# Designing a minibinder against an Actinomycetes thioredoxin

A tryptophan sits just ahead of the cysteine pair that thioredoxins use to reduce disulfides. In this thioredoxin from Actinomycetes, its broad ring forms part of the site addressed by an 86-residue helical minibinder. All structures and binding effects described here are computed predictions, not measurements.

Target sequence: MIDPTSDKTEAENTMANTINVSDETFERDVLSSRGTVVVAFWAPWCGPCRMFAPILDETAGDYRDQITVARMNIDENPQSMAKYQVMGVPTTIVFRAGEPVHQFVGAMHKRALVNELGPYLPAATS

Starting binder: SPFMSLKEAKKLAKALGKEGRKMALKFAKEAYENDDPHPLVYFVLINNPELLKKMTPKDIKKARKFLLSKEGKKYLKEFIKIIQNQ

Modelled complex:
């Protein structure tokens, strides 16, 4: 109960905001999700993907209650790569209620990423 | 060939439209001139469902390695000619 596990709980929450998805889990983790899932297509040979990864992780943490970031390695998942016609990496596709609603290509800095995602975050006022 | 045969490349070139052939040519030149075969491999898989069905991730890695080899450079020259002649 009174335990120095706060760091462990924080790490677990961070990992819960970023997941790895595959051709086999895409339906469960992306298409059947009730929330907003930001699917980041990447590959091990992609230099810009390495720069973009920590930016995606930070953004997943900042918006943990609003989005999930899902990482998909196109080398290991050619079916999803082909289905969404991912010809370059990094490519990011925003899914909502099982539908792709926005797509962009290329790595970008944090502010630009937040601007790209802003329309799809639930913070709208009416 | 660890990628697609030149016969299959002719079939793909005919099935691609004018814009698809322009993209294929761009990616083939990037593979040949810049040693970057990744766009070509993914473009071919996107446009060739039969190849996509039979290639595992390991096969895809082998195809990229082939396209960087001396034999792959010869193949790419022929692939480029095929695309240009459509």
């Amino acid at each position: 109960m009174i335990d120095p596990t706060s760091d462990k709980t924080e790490a677990e929450n961070t990992m819960a905001n970023t997941i790895n998805v595959s051709d086999e889990t895409f339906e469960r983790d992306v298409l059947s999700s009730r929330g907003t899932v930001v699917v980041a297509f990447w590959a091990p040979w992609c230099g810009p993907c390495r720069m973009f990864a920590p930016i995606l992780d930070e953004t997943a943490g900042d918006y943990r209650d609003q989005i999930t970031v899902a990482r998909m390695n196109i080398d290991e998942n050619p079916q999803s790569m082909a289905k969404y016609q991912v010809m370059g990496v990094p490519t990011t596709i925003v899914f909502r209620a099982g539908e792709p609603v926005h797509q962009f290509v290329g790595a970008m800095h944090k502010r630009a990423l937040v601007n790209e995602l802003g329309p799809y975050l639930p913070a709208a006022t009416s | 060939s660890p990628f697609m045969s030149l016969k299959e490349a002719k079939k793909l070139a005919k099935a691609l439209g004018k814009e698809g052939r322009k993209m294929a040519l761009k990616f083939a030149k990037e593979a040949y001139e810049n040693d970057d075969p990744h766009p070509l491999v993914y473009f071919v898989l996107i446009n060739n469902p039969e190849l996509l069905k039979k290639m595992t991730p390991k096969d895809i890695k082998k195809a990229r390695k082939f396209l960087l080899s001396k034999e792959g450079k010869k193949y790419l020259k022929e692939f480029i000619k095929i695309i240009q002649n459509q």

Besides that tryptophan, W45, the target offers nonpolar I74 and M87 and acidic D75 and E76, all in loops, and a helix bearing P78, Q79, M81 and A82. Binder helix 3 lies against W45 and the methionines, helix 4 meets the target helix, and helix 5 faces the acids.

Every edit is made in the binder. Each mutant is built from and compared with the template, meaning the best design so far, which at first is the starting binder.

## Mutant 1

Q: What do M23→S in helix 2 and L45→K in helix 3 do together?

A: The pair is predicted to be strongly deleterious, and no reliable complex emerges. In the template, M23 rests on target M87 and L45 on target M81. Serine shortens one nonpolar contact and lysine brings charge to the other. Either could be costly, and the template stays.

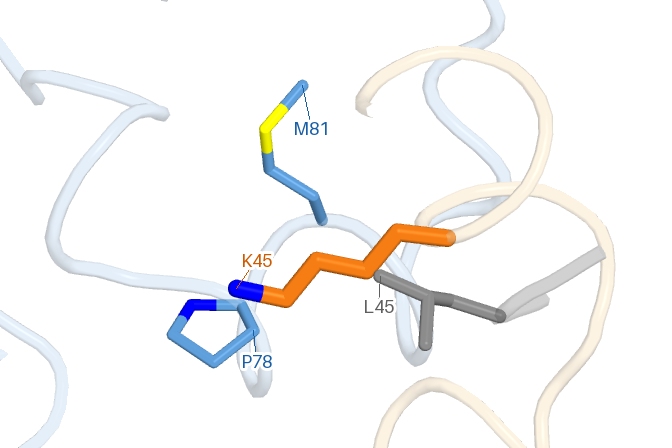
L45→K near target P78 and M81, with the old side chain gray, the new one orange and target residues blue. Only one of the repeated predictions is pictured each time, with dashes for its possible hydrogen bonds; the discussion ignores those that don't recur across predictions.

## Mutant 2

Q: How does the binder fare with F27→W in helix 2 and I46→T in helix 3?

A: This mutant is predicted to be strongly deleterious, with its placement uncertain. Binder F27 only grazes target M87, whereas I46 nestles among target M81, A82, Q85 and M87. A hydroxyl may suit that largely nonpolar patch poorly, though the bulkier tryptophan could also interfere.

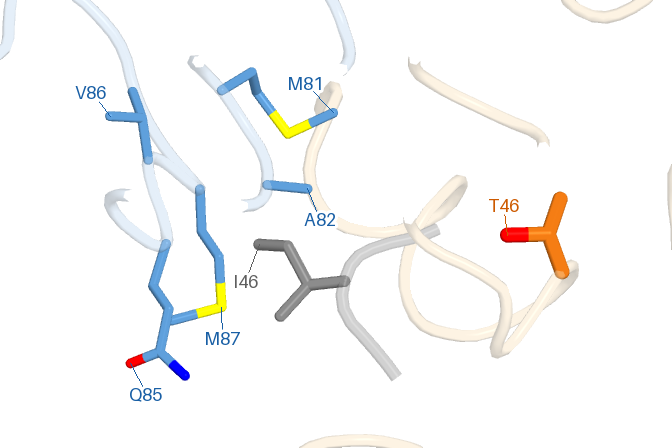
I46→T, laid onto the earlier design's pose, with target M81, A82, Q85 and M87.

## Mutant 3

Q: What is the effect of I46→S alone?

A: The edit is predicted to be strongly deleterious, leaving no dependable binding mode. Serine is too small and polar to replace isoleucine's packing between the target methionines. Position 46 therefore appears to need nonpolar bulk, which would also account for the threonine result.

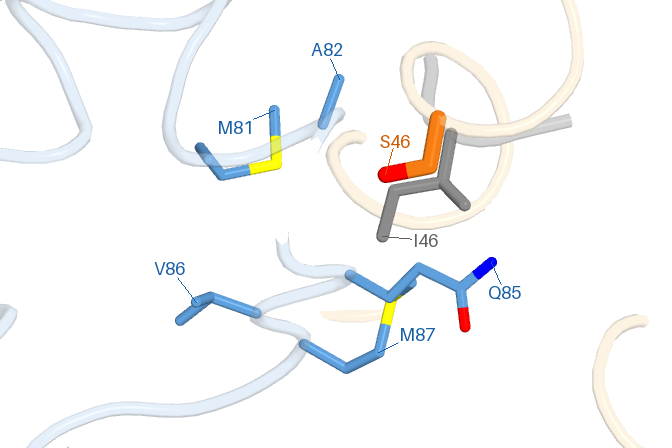
I46→S among target M81, A82, Q85 and M87.

## Mutant 4

Q: What happens with M23→T?

A: The change is predicted to be neutral, so the template is unchanged. Threonine gives up methionine's contact with target M87 and finds no lasting replacement. That contact seems dispensable, perhaps because binder F43 and I46 also cover M87. In hindsight, L45→K becomes the likelier problem in mutant 1.

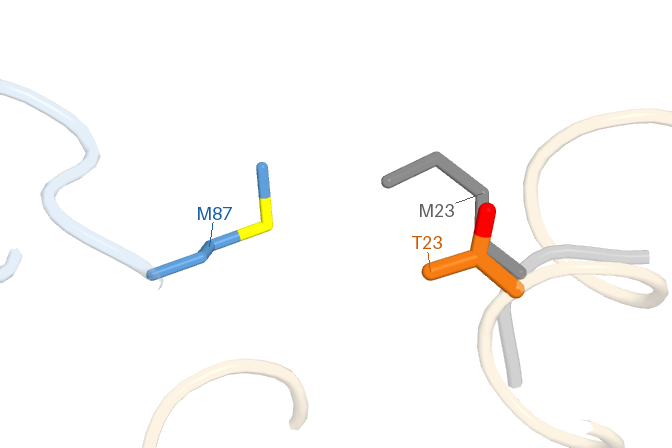
M23→T beside target M87.

## Mutant 5

Q: What follows from L52→A in helix 4 plus R64→K in helix 5?

A: Together they are predicted to be strongly deleterious, and the binder has no trustworthy position. Binder L52 spans target P78, Q79 and A82, a reach alanine lacks. Binder R64 forms a salt bridge with target D75, and lysine keeps the necessary charge. Chemistry points to the lost leucine, but this pair cannot establish that.

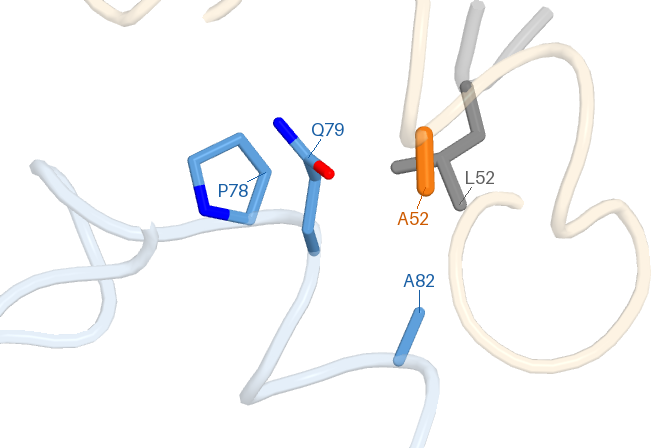
L52→A facing target P78, Q79 and A82.

## Mutant 6

Q: How do M23→I and the loop edit M55→F affect the design?

A: The combination is predicted to be beneficial and becomes the template. Like threonine, isoleucine at 23 loses steady contact with target M87. Binder F55 brushes target P78, which M55 did not consistently reach. Aromatic rings pack well on proline, but so faint a touch hardly explains the gain, and neither edit can be credited alone.

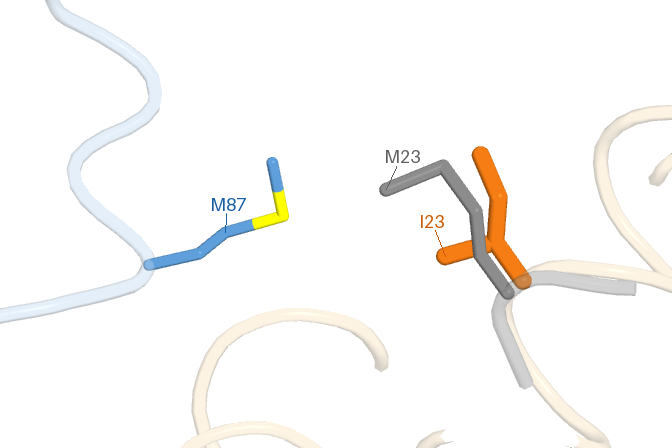
M23→I beside target M87.

## Mutant 7

Q: What comes of combining L45→F with K61→H in helix 5?

A: The result is predicted to be strongly deleterious, with no convincing docked arrangement. Binder L45 fits against target M81, where a rigid ring may be awkward. Binder K61 pairs with target E76, and the shorter, mostly uncharged histidine is a poor substitute in a salt bridge. Both edits are suspects.

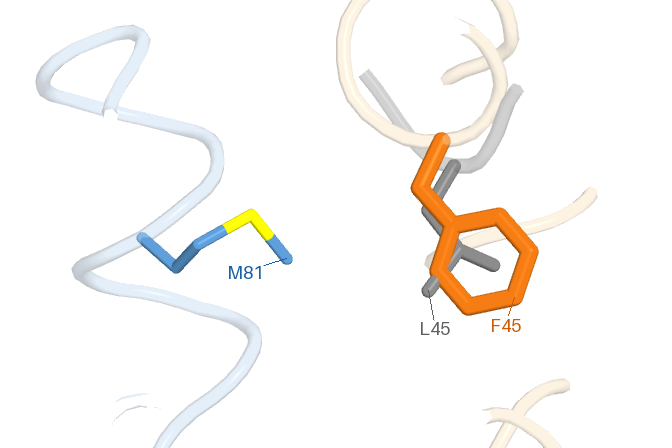
L45→F beside target M81.

## Mutant 8

Q: What does F43→M in helix 3 do?

A: This edit is predicted to be neutral and is not carried forward. Methionine packs against target M87 just as phenylalanine does. The position apparently accepts a sizeable nonpolar side chain whether or not it is aromatic.

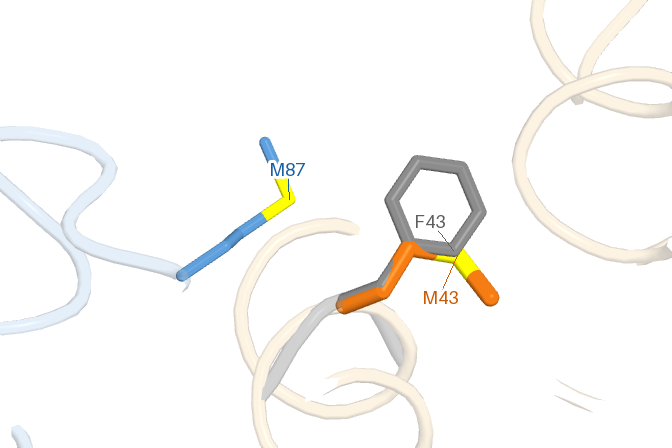
F43→M beside target M87.

## Mutant 9

Q: What is the outcome of Y42→M in helix 3 with R64→Y?

A: The double edit is predicted to be neutral, and the template stays. Binder Y42 packs on target W45, I74 and M81 and hydrogen-bonds to D75. Methionine keeps the packing and adds target M87, but drops the hydrogen bond. At 64, tyrosine trades the salt bridge for a hydrogen bond to D75 and rests against both D75 and W45. The edits may offset each other, since the aspartate still has a polar partner.

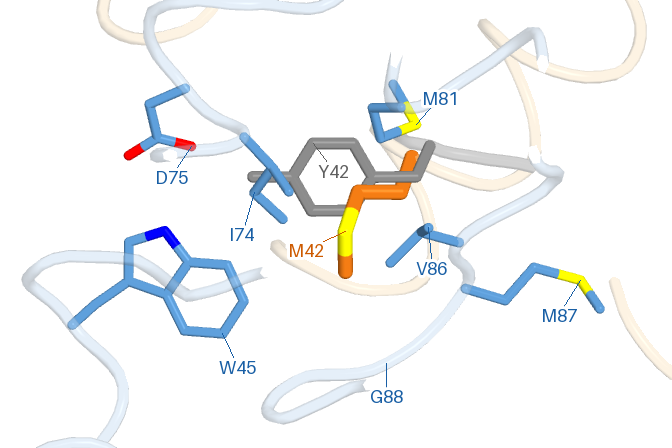
Y42→M with target W45, I74, D75, M81 and M87.

## Mutant 10

Q: How does the design respond to L52→T together with P57→V in helix 5?

A: The pair is predicted to be strongly deleterious, and the complex is no longer well defined. In this template, binder L52 covers target P78 and A82, while P57 lies against target E76. Threonine, like alanine, shortens position 52, and valine removes proline's backbone constraint. Their separate costs are unknown.

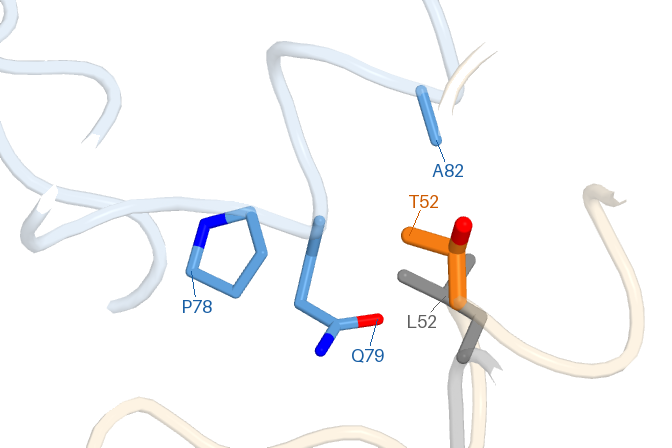
L52→T facing target P78, Q79 and A82.

## Mutant 11

Q: What do Y42→D and L45→H do when made together?

A: They are predicted to be strongly deleterious, yielding no credible pose. Both original side chains pack on target M81, and both replacements are more polar. Aspartate also puts a negative charge near target D75, where tyrosine offered a hydrogen bond. Lost packing and repulsion are both plausible causes.

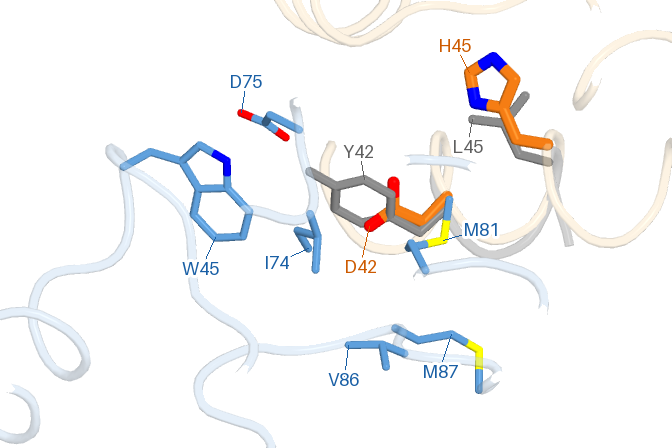
Y42→D and L45→H, laid onto the earlier design's pose, with target W45, I74, D75 and M81.

## Mutant 12

Q: What happens when L45→F is paired with I60→V in helix 5?

A: This combination is predicted to be strongly deleterious, again without a reliable complex. Phenylalanine enlarges the side chain facing target M81, while valine trims the one on target P78. Every mutant replacing binder L45 has fared badly, suggesting a close fit, although each carries a second edit.

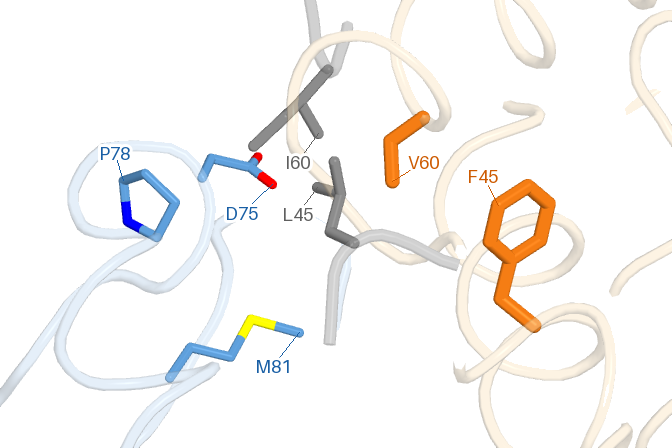
I60→V and L45→F with target D75, P78 and M81.

## Mutant 13

Q: What is the effect of R64→K alone?

A: The edit is predicted to be beneficial, and this mutant becomes the template. Lysine preserves the salt bridge with target D75, and binder Y42 gains packing on target M87. Perhaps the slimmer side chain lets its neighbors settle more closely. The result also points to L52→A as the damaging edit in mutant 5.

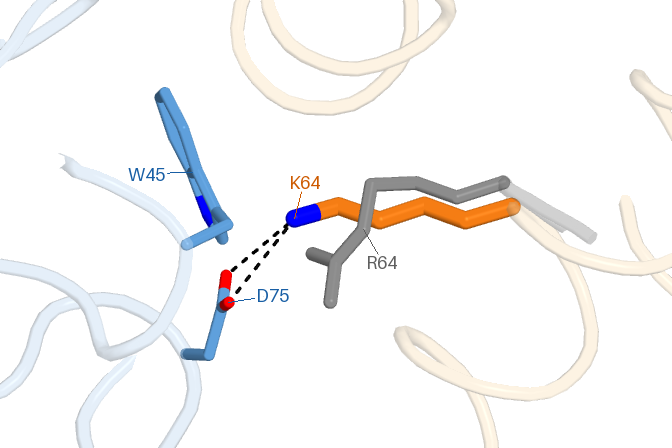
R64→K with target W45 and D75.

## Mutant 14

Q: How does I60→Y fare?

A: It is predicted to be strongly deleterious, leaving the binder's placement in doubt. Binder I60 now fits against both target D75 and P78. Tyrosine's long, rigid ring probably needs more room than that space provides.

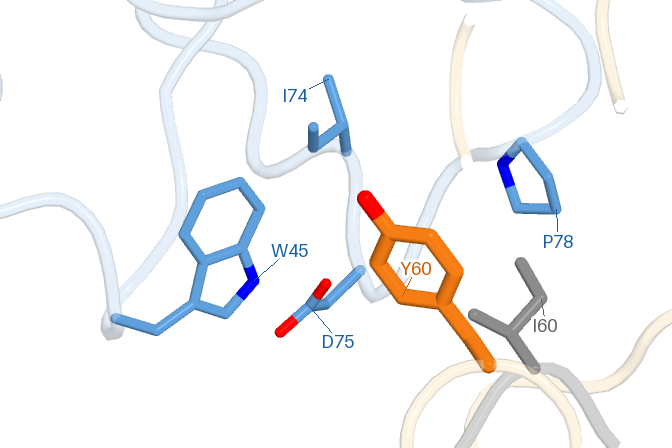
I60→Y near target W45, I74, D75 and P78.

## Mutant 15

Q: What does P57→Y do?

A: The change is predicted to be strongly deleterious, and no dependable pose is found. Compact P57 sits against target E76 near the start of binder helix 5. Tyrosine may crowd that contact, or the helix may rely on proline's geometry. The latter would also fit mutant 10, which has valine here.

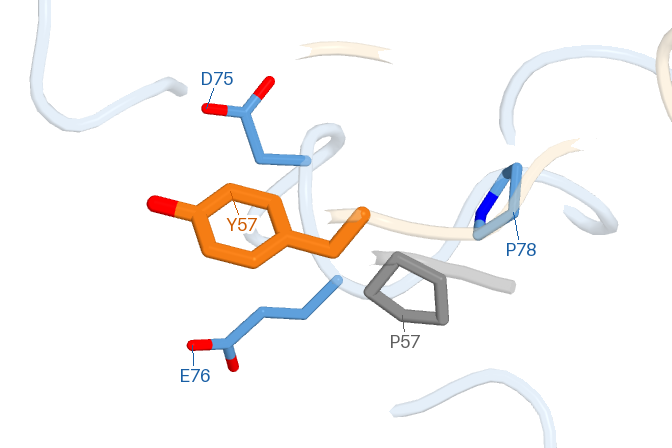
P57→Y near target D75, E76 and P78.

## Mutant 16

Q: What results from F27→L with I60→V?

A: The pair is predicted to be strongly deleterious, although a complex is still modelled. Binder F27 packs on target M87 in this template, and leucine loses that contact. Valine at 60 keeps target P78 but leaves D75, while binder P57 picks up P78. Smaller side chains seem to loosen the fit in two places, and the blame cannot be divided.

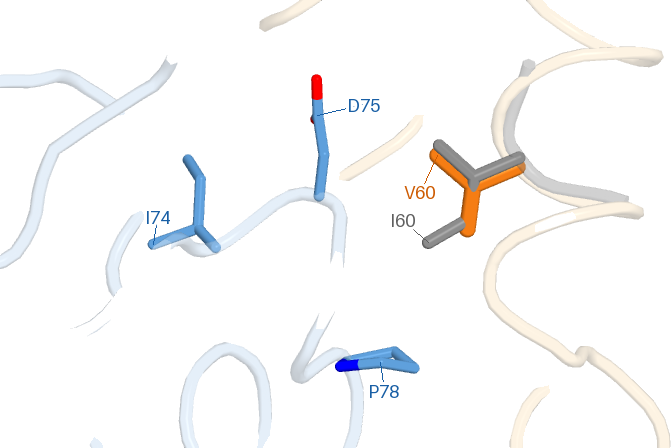
I60→V near target I74, D75 and P78.

## Mutant 17

Q: What do Y32→L in helix 2 and Q84→E in helix 6 bring?

A: Together they are predicted to be beneficial, and both enter the template. Neither position makes steady contact with the target before or after. Elsewhere, binder H38 gains a hydrogen bond to target W45. An indirect effect on the binder's fold is possible, but the contacts do not explain how either edit contributes.

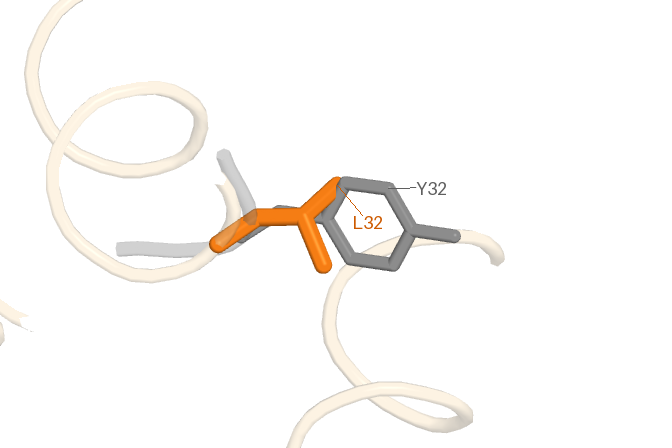
Y32→L, with no target residue close enough to be drawn.

## Mutant 18

Q: What is the outcome of Y42→F plus K64→D?

A: This mutant is predicted to be strongly deleterious, with no convincing binding mode. Binder Y42 now hydrogen-bonds to target W45 and D75, packing on both as well as I74, M81 and M87. Phenylalanine lacks the hydroxyl, and aspartate at 64 sets a like charge opposite D75. That target acid thus loses both polar partners, a likely source of the penalty.

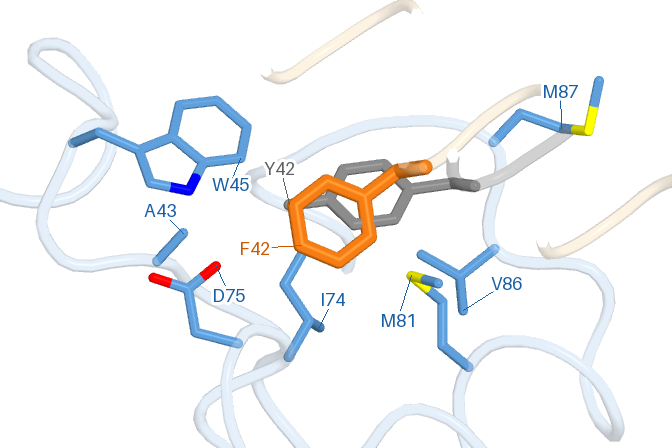
Y42→F with target W45, I74, D75, M81 and M87.

## Mutant 19

Q: How does the binder fare with Y42→W and K64→M?

A: These edits are predicted to be strongly deleterious, and the docking is unresolved. Tryptophan is bulkier than tyrosine and has no hydroxyl, while methionine cannot form the salt bridge with target D75. Crowding or an unpartnered aspartate could be responsible. By contrast, mutant 9 changes the same positions but keeps a hydrogen bond to D75.

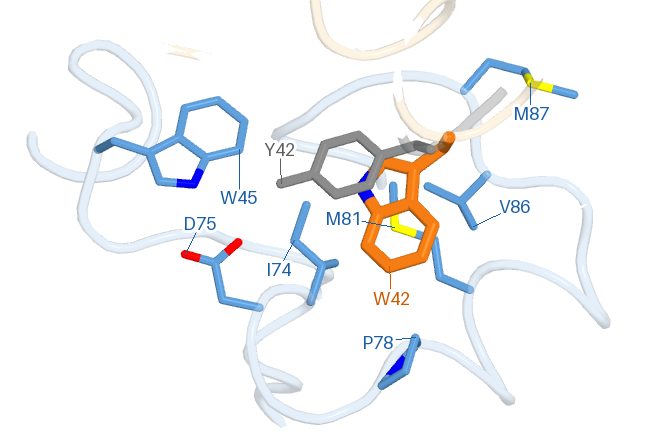
Y42→W with target W45, I74, D75, M81 and M87.

## The best design

Mutant 17 is the best overall, carrying M23→I, Y32→L, M55→F, R64→K and Q84→E. It is predicted to be a large improvement on the starting binder, with a confidently modelled interface.

Final binder: SPFMSLKEAKKLAKALGKEGRKIALKFAKEALENDDPHPLVYFVLINNPELLKKFTPKDIKKAKKFLLSKEGKKYLKEFIKIIENQ

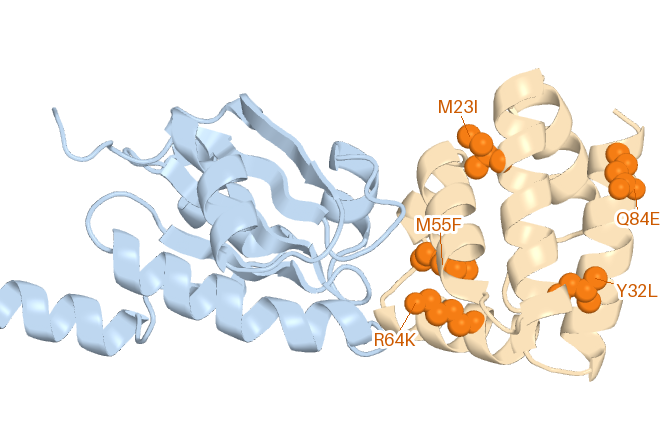
The final complex, with the target pale blue, the binder pale orange and side chains that differ from the start shown as orange spheres.

## What this target wants from a binder

The predictions favor nonpolar packing around target M81 and M87, supplied mainly by binder helix 3. Isoleucine suits position 46, where small polar residues are best avoided. Leucine is the safest choice at 45, though the evidence comes from paired edits. Position 43 accepts phenylalanine or methionine, and position 23 need not touch the target.

Around target W45 and D75, the predictions favor packing combined with polar partners. Binder H38 and Y42 each pack on and hydrogen-bond to W45, while Y42 and K64 engage D75. Lysine is preferred to arginine at 64, and methionine at 42 with tyrosine at 64 is a tolerated alternative. Avoid leaving D75 unpartnered or placing an acid opposite it.

Along target E76, P78 and A82, the favored side chains are leucine at binder position 52, proline at 57 and isoleucine at 60, with K61 keeping its salt bridge to E76. The predictions argue against shrinking 52 or putting a large aromatic ring at 57 or 60.